Target: ParE-like toxin domain-containing protein from an unclassified Symploca, possibly one domain of it: MAKTNIPQAIIKKSNALIAQLNSGTSPFLYRGKRLKFVSPSLVSIPIGSYRLLCEYRYKWSLKSTKLMHHGAYEDFLYRYSKK

Starting antibody Fv, with heavy (HC) and light (LC) chains each numbered sequentially: VH: QVQLVQSGAEVKKPGSSVKVSCKASGGTFRKYLVGWVRQAPGQGLEWVGSVIPIFDLTNYARKFQGRVTITADKSSNIAYMELTSLRFEDTAVYYCARGNTEIDENILYYWFQDLDVWGQGTTVTVSS VL: QSALTQPPSASGSPGQSVTISCTGTYNDIGRNDYVSWYQQHAGKVPKLMIFEVNKRPSGVPDRFSGSKSGNTASLTVSGLQAEDEADYYCSSTDLISLSQVFGGGTKLTVL

Structure prediction before any mutation:
Amino acid sequence: MAKTNIPQAIIKKSNALIAQLNSGTSPFLYRGKRLKFVSPSLVSIPIGSYRLLCEYRYKWSLKSTKLMHHGAYEDFLYRYSKK
Amino acid sequence: QVQLVQSGAEVKKPGSSVKVSCKASGGTFRKYLVGWVRQAPGQGLEWVGSVIPIFDLTNYARKFQGRVTITADKSSNIAYMELTSLRFEDTAVYYCARGNTEIDENILYYWFQDLDVWGQGTTVTVSS
Amino acid sequence: QSALTQPPSASGSPGQSVTISCTGTYNDIGRNDYVSWYQQHAGKVPKLMIFEVNKRPSGVPDRFSGSKSGNTASLTVSGLQAEDEADYYCSSTDLISLSQVFGGGTKLTVL
Repeated sequence: MAKTNIPQAIIKKSNALIAQLNSGTSPFLYRGKRLKFVSPSLVSIPIGSYRLLCEYRYKWSLKSTKLMHHGAYEDFLYRYSKK
Repeated sequence: QVQLVQSGAEVKKPGSSVKVSCKASGGTFRKYLVGWVRQAPGQGLEWVGSVIPIFDLTNYARKFQGRVTITADKSSNIAYMELTSLRFEDTAVYYCARGNTEIDENILYYWFQDLDVWGQGTTVTVSS
Repeated sequence: QSALTQPPSASGSPGQSVTISCTGTYNDIGRNDYVSWYQQHAGKVPKLMIFEVNKRPSGVPDRFSGSKSGNTASLTVSGLQAEDEADYYCSSTDLISLSQVFGGGTKLTVL
């Protein structure tokens, strides 16, 4: 099982990034990548060994975000794609 | 069925502190958002702050930053809210409440839980 | 100070429908799917009636419904009954500060 606690420094970086995304800044300026083969609405942004998974709605309006270690992220995307 | 039981009413002087406890029975706080909401006499609901125990992650309303500390014991079913430098306008009923969705311990969901289970409230009276 | 604006009162007769509005900003209502409504009877604790704009917790009657258009969320109570007389609060998450915000409350009177 991956570690359940996410470091506070990572959470702080993630919160700052989310504020930027919510103000309209492109996720691709933060090395985001679209996960088209999983879902056209998903963009992944690396934060160290963690991933901020961003779900966008119509017209690039940020709908939701999830922060997880890259191992849990890979498991999440696998389960998501099997839907 | 989870139930939340809060500590008893408190009468405090201005400038002092209060610490309100909230105990879950029939369930746990560990994987849930625990929120604190107050209601002054005749007034509406006001968010004070929250904690997610499994991530040791707190969030405080700007109005209370610097005066409030919200904690939870990850292994127990008890959460606490401490408010310092009490003022007359802090007189209110203080509610604890638990979010409506169990949190995946490997995924931090950004703060979208709504408060489903409410404690009975703790009346805090600030008077001289 | 309330971040979300609700009318201070609303009323209706038994069997009618009443809609309570909750107006905020783009960042707390407009693009936000995390809008909720709470019912509070006098002297009682709040009860969650609607979450995620239009979802009902188990045990909440389907005559309570929620919707959102632009920066305004709405709670509609159809088939109004005497027991619906209560205070109603909207709540949302401000997506910039990641803080919860409440409306000022609406006293619903059943005539």

Every structure and binding outcome here is computed, and none comes from an experiment.

## HC 108 and 109

What does HC L108H/Y109E do in CDR-H3?

Prediction: It is deleterious. In the starting template, HC L108 packs against target I11 and L67 and shares a backbone hydrogen bond with L67, while HC Y109 lies against target K66. The variant cannot be placed reliably. Greater polarity may disrupt this packing, though either mutation could be responsible.

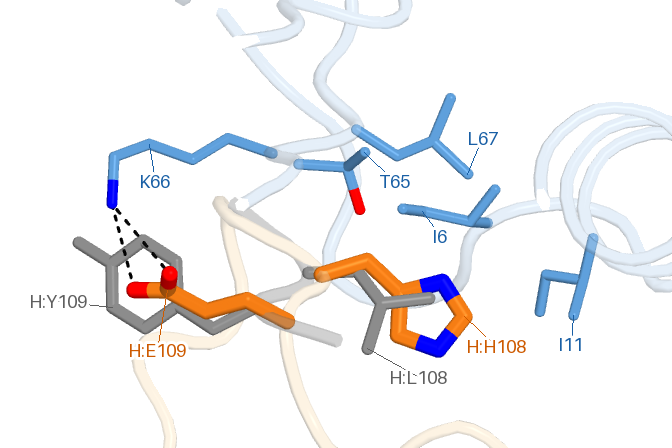
HC L108H/Y109E near target I11, K66 and L67, with old side chains gray, new ones orange and target residues blue. The close-ups each come from a single predicted structure, whose polar contacts are dashed; the text counts only contacts that most of the models share.

## HC 108

What about HC L108V alone?

Prediction: The effect is negative, and the binding position becomes uncertain. Valine is hydrophobic but shorter than leucine, so it may struggle to reach both target I11 and L67.

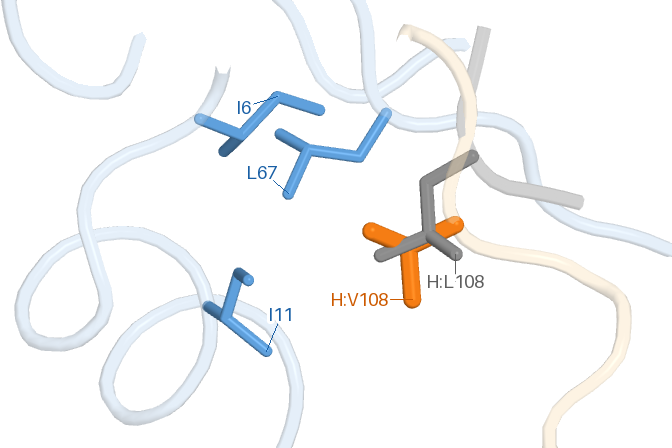
HC L108V with target I6, I11 and L67.

## LC 31

How does LC R31S fare in CDR-L1?

Prediction: A loss. The arginine packs against target N22 and hydrogen-bonds to its side chain and backbone, while its own backbone bonds to target R57. Serine yields no dependable complex, probably because it is too short to hold N22 this way.

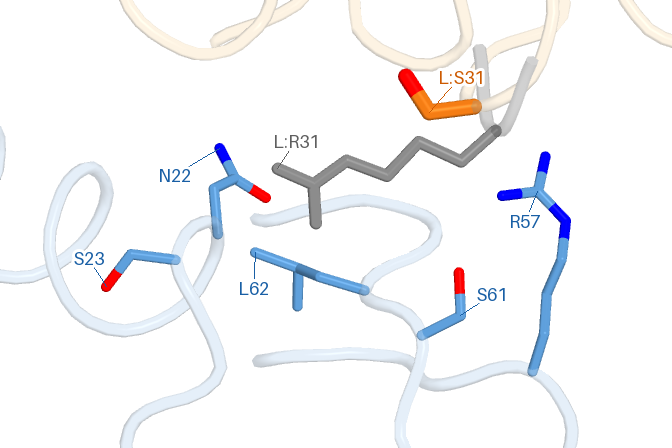
LC R31S near target N22, S23 and R57.

## HC 106

What follows from HC N106M in CDR-H3?

Prediction: Binding is less likely, by the model. The asparagine only grazes target K3, L67, M68, H69 and A72, yet methionine leaves the placement unresolved. Such faint contacts do not explain the loss.

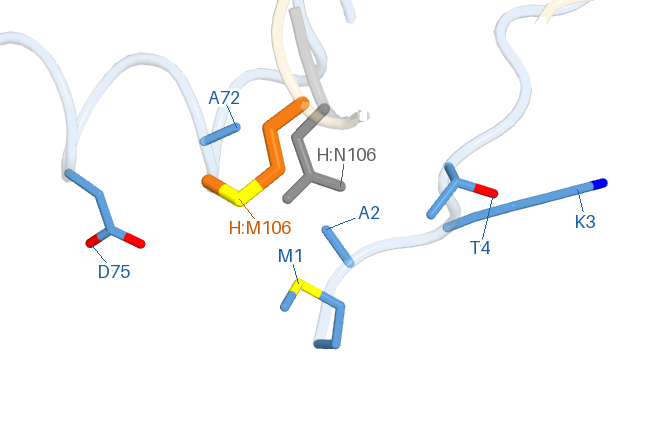
HC N106M, overlaid on the template's pose, near target K3, T4 and A72.

## HC 106 and 109

How does HC N106K/Y109T compare?

Prediction: It is beneficial and becomes the template. HC K106 stays peripheral, brushing target I6 and the stretch around M68. HC T109 touches target K66 more lightly than tyrosine did, and HC Y110 stops packing on target T65. The contacts reveal neither the reason for the gain nor which mutation supplies it.

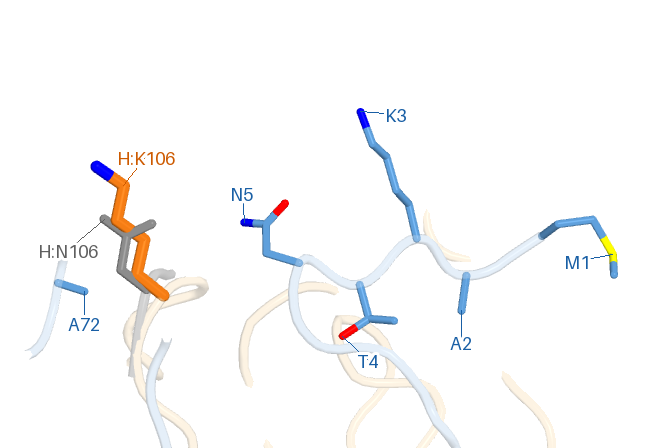
HC N106K near target K3, N5 and A72.

## HC 108

What happens with HC L108Y?

Prediction: A gain, which is carried forward. Tyrosine preserves the packing on target I11 and L67 and the backbone bond to L67. HC F55 and L57 gain packing around target I11, although hydrogen bonds from HC F55 to target Q8 and LC R31 to target L62 disappear. The broad ring plausibly fills this hydrophobic patch better.

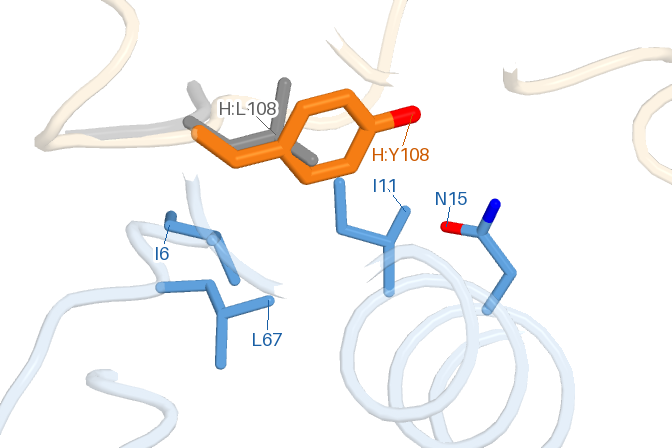
HC L108Y with target I11, N15 and L67.

## HC 111

Does HC W111N in CDR-H3 matter?

Prediction: The effect is positive, and the template takes on the mutation. Neither residue has a lasting contact with the target. HC Y110 gains packing on target I18, while HC E105 loses a backbone bond to target I6. The benefit may arise indirectly through loop shape.

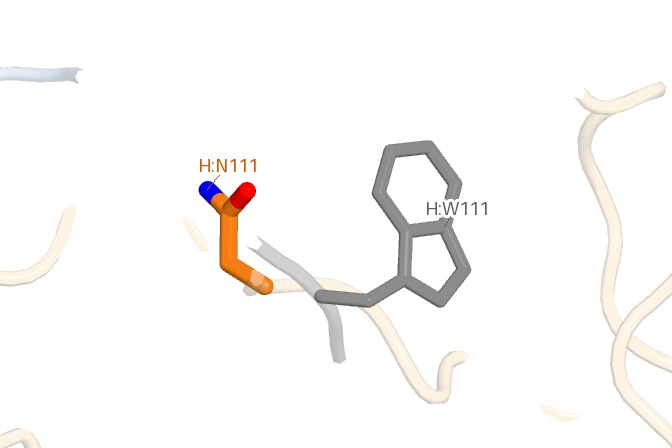
HC W111N, with no target residue near enough to show.

## HC 108, LC 33 and LC 98

What does HC Y108N with LC D33N/L98I do?

Prediction: It is strongly deleterious. The binder shifts, and HC N108 only skims target I11 and L67, without the backbone bond. In CDR-L1, LC N33 trades the salt bridge to target R57 for contacts with target N22 and S23. In CDR-L3, LC I98 packs on target A16 instead of N15 and I18. Losing the ring and the charge could both hurt, but their effects are not separated.

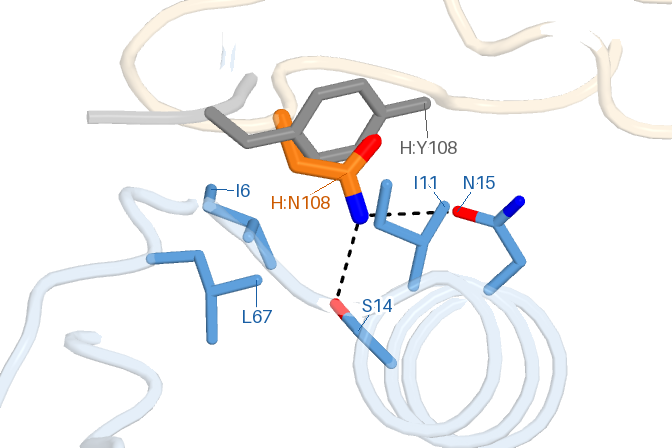
HC Y108N near target I11, N15 and L67.

## HC 57

How does HC L57Q fare in CDR-H2?

Prediction: It is neutral, and the template stands. Leucine packs on target I11 and K12, whereas glutamine keeps only I11. The position seems to tolerate a polar group if that contact survives.

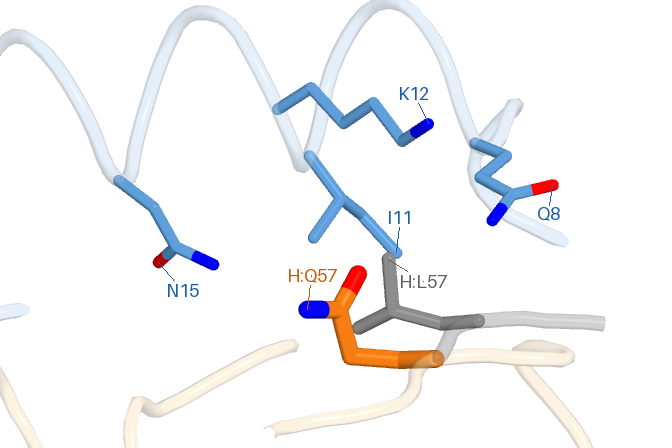
HC L57Q with target I11, K12 and N15.

## LC 96

What comes of LC I96L in CDR-L3?

Prediction: No appreciable change, so isoleucine stays. Both isomers pack against target N22 and S23, suggesting that branching matters little here. LC R31 loses a hydrogen bond to target N22 without evident cost.

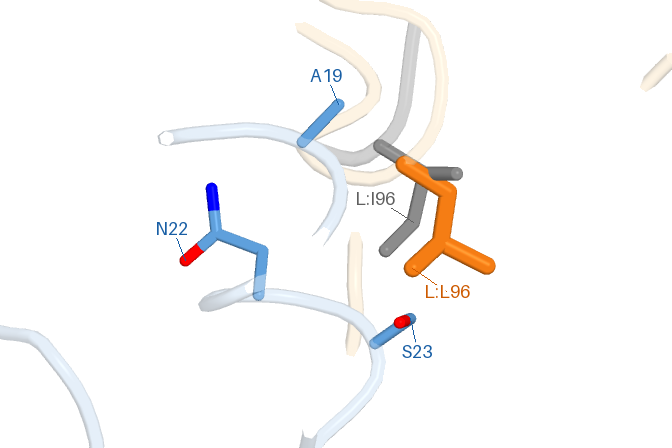
LC I96L with target A19, N22 and S23.

## HC 57, 107 and 110

What is the effect of HC L57K/I107L/Y110W?

Prediction: A large loss, with no reliable placement. In the template, HC L57 packs on target I11 and K12, HC I107 on target K66 and M68, and HC Y110 on target I18 and T65. Repulsion from K12, altered branching or excess bulk could each contribute.

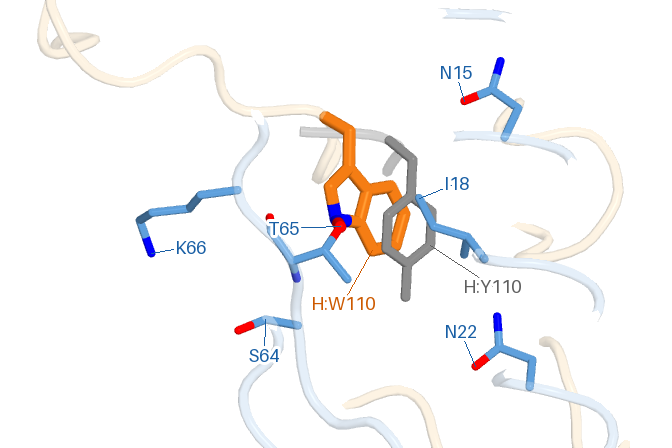
HC Y110W near target N15, I18 and T65.

## HC 57

And HC L57Y?

Prediction: This variant is more likely to bind, by the model, and replaces the template. Tyrosine packs on target Q8 and I11 and adds a hydrogen bond to target N15. A ring tipped with a hydroxyl appears to suit this partly hydrophobic, partly polar helix face.

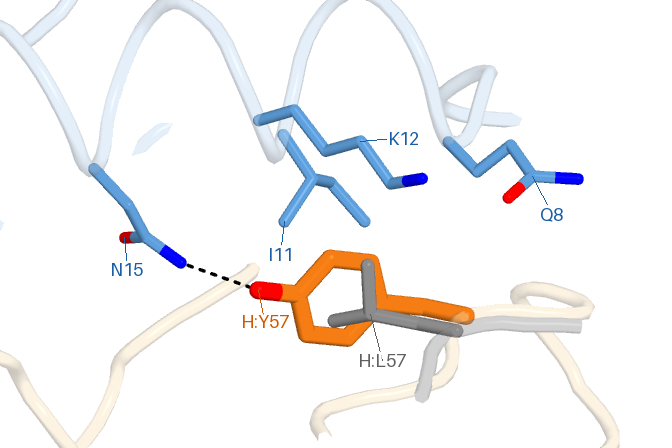
HC L57Y with target Q8, I11 and N15.

## HC 100, HC 110 and LC 95

How does HC N100R/Y110N with LC L95V perform?

Prediction: The effect is positive, and all three mutations are kept. HC 100, in CDR-H3, has no persistent target contact before or after. HC N110 exchanges packing on target I18 and T65 for a hydrogen bond to target N15, which HC Y108 releases. LC V95, in CDR-L3, retains leucine's packing and backbone bond with target N22. No single mutation can be credited.

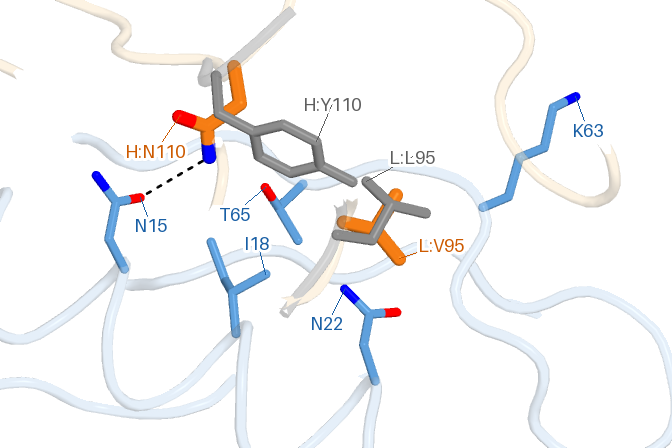
HC Y110N and LC L95V near target N15, I18 and N22.

## HC 110

What does HC N110D do?

Prediction: It is strongly deleterious. The hydrogen bond to target N15 vanishes, and aspartate merely brushes target S64 and T65. HC T109 swaps packing on target K66 for a bond to the T65 backbone. Unlike asparagine or tyrosine, aspartate is charged and has no side-chain hydrogen-bond donor, which may make it a poor fit.

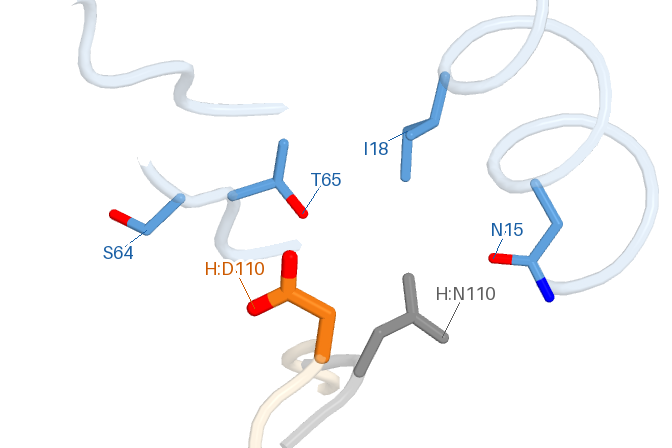
HC N110D with target N15, S64 and T65.

## HC 107

How does HC I107P fare in CDR-H3?

Prediction: Binding is far less likely, by the model, and no trustworthy complex emerges. Isoleucine packs on target K66 and M68. Proline probably reduces that packing and may distort the backbone just where HC Y108 pairs with the target strand.

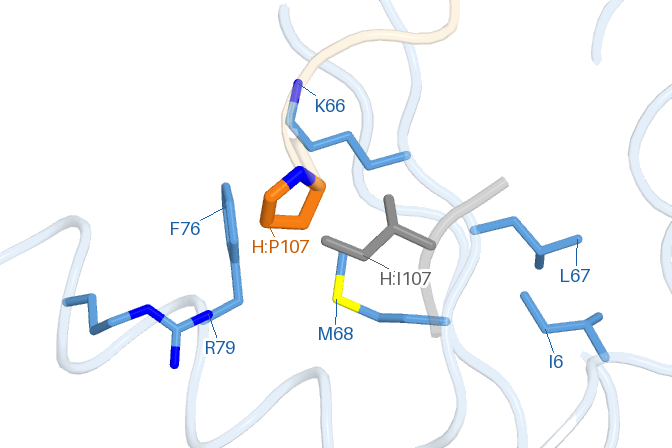
HC I107P, overlaid on the template's pose, near target K66, L67 and M68.

## HC 108

What about HC Y108M?

Prediction: A loss. Methionine keeps the packing on target I11 and the backbone bond to target L67, but no longer packs on L67. HC F55 regains its bond to target Q8 yet loses I11, and HC Y57 loses target K12. A flexible chain seems to support this cluster less well than the ring.

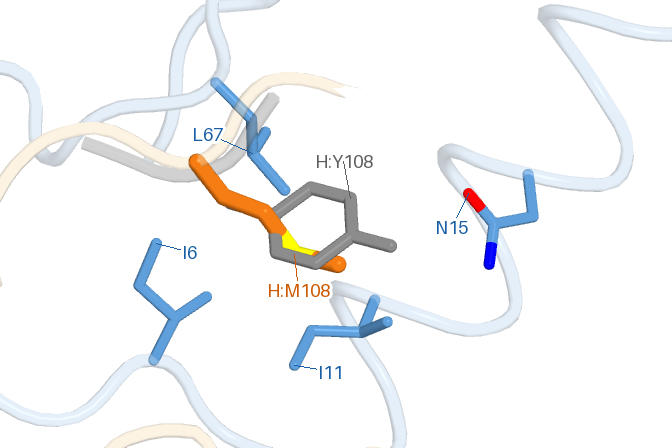
HC Y108M with target I11, N15 and L67.

## HC 56

Does HC D56N in CDR-H2 make a difference?

Prediction: It is neutral, and aspartate remains. Both residues bond to target Q8 through their own backbone, which likely explains why the charge matters little.

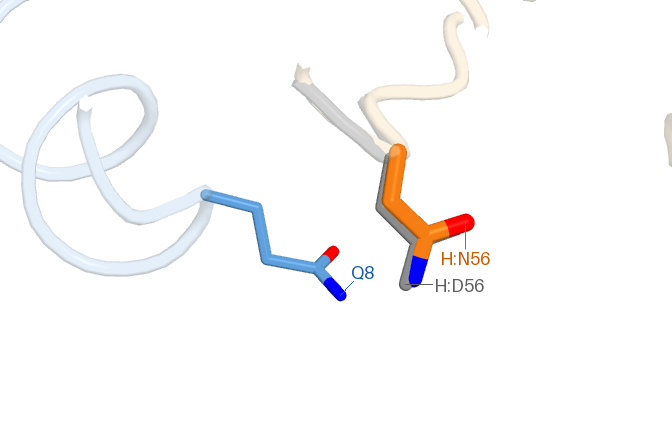
HC D56N with target Q8.

## HC 57

What happens with HC Y57L?

Prediction: The effect is negative, so tyrosine stays. Leucine still packs on target I11 and K12 but cannot hydrogen-bond to target N15, and HC F55 loses its packing on target I6. This supports the earlier inference about tyrosine's hydroxyl.

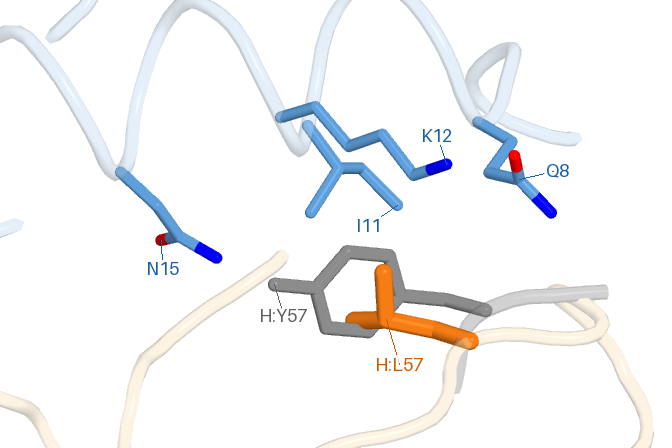
HC Y57L with target I11, K12 and N15.

## What does this target want from a binder?

The best design carries HC L57Y/N100R/N106K/L108Y/Y109T/Y110N/W111N and LC L95V. It has a confidently modelled interface and is predicted to be far more likely to bind than the start.

Final sequence: VH: QVQLVQSGAEVKKPGSSVKVSCKASGGTFRKYLVGWVRQAPGQGLEWVGSVIPIFDYTNYARKFQGRVTITADKSSNIAYMELTSLRFEDTAVYYCARGRTEIDEKIYTNNFQDLDVWGQGTTVTVSS VL: QSALTQPPSASGSPGQSVTISCTGTYNDIGRNDYVSWYQQHAGKVPKLMIFEVNKRPSGVPDRFSGSKSGNTASLTVSGLQAEDEADYYCSSTDVISLSQVFGGGTKLTVL

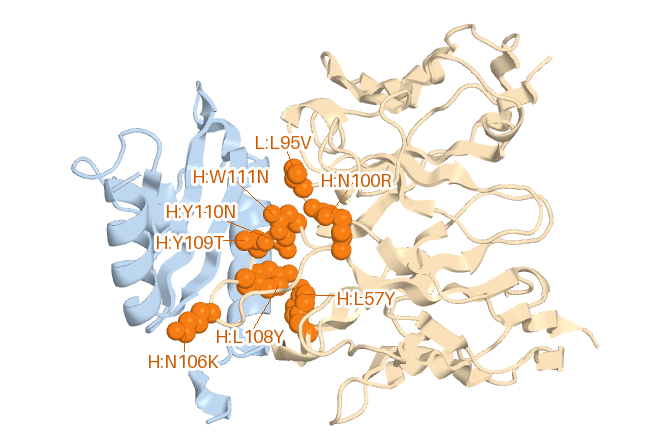
The final complex, with the target pale blue, the binder pale orange and the mutated side chains as orange spheres.

The predictions favor an aromatic cluster around target I11, built from HC F55, Y57 and Y108. Tyrosine at HC 108 also packs on target L67 and pairs with its backbone, while hydrophobic HC I107 covers target K66 and M68. Target N15 suits uncharged hydrogen-bond partners at HC 57 and 110.

On the light chain, the favored design surrounds target N22 with the long, polar LC R31 and aliphatic residues at LC 95 and 96. Acidic LC D33 pairs with target R57, though its contribution is not tested alone.

The model tolerates conservative swaps at HC 56 and LC 96, and prefers asparagine to tryptophan at HC 111. It disfavors valine or methionine at HC 108, methionine at HC 106, proline at HC 107, aspartate at HC 110 and serine at LC 31.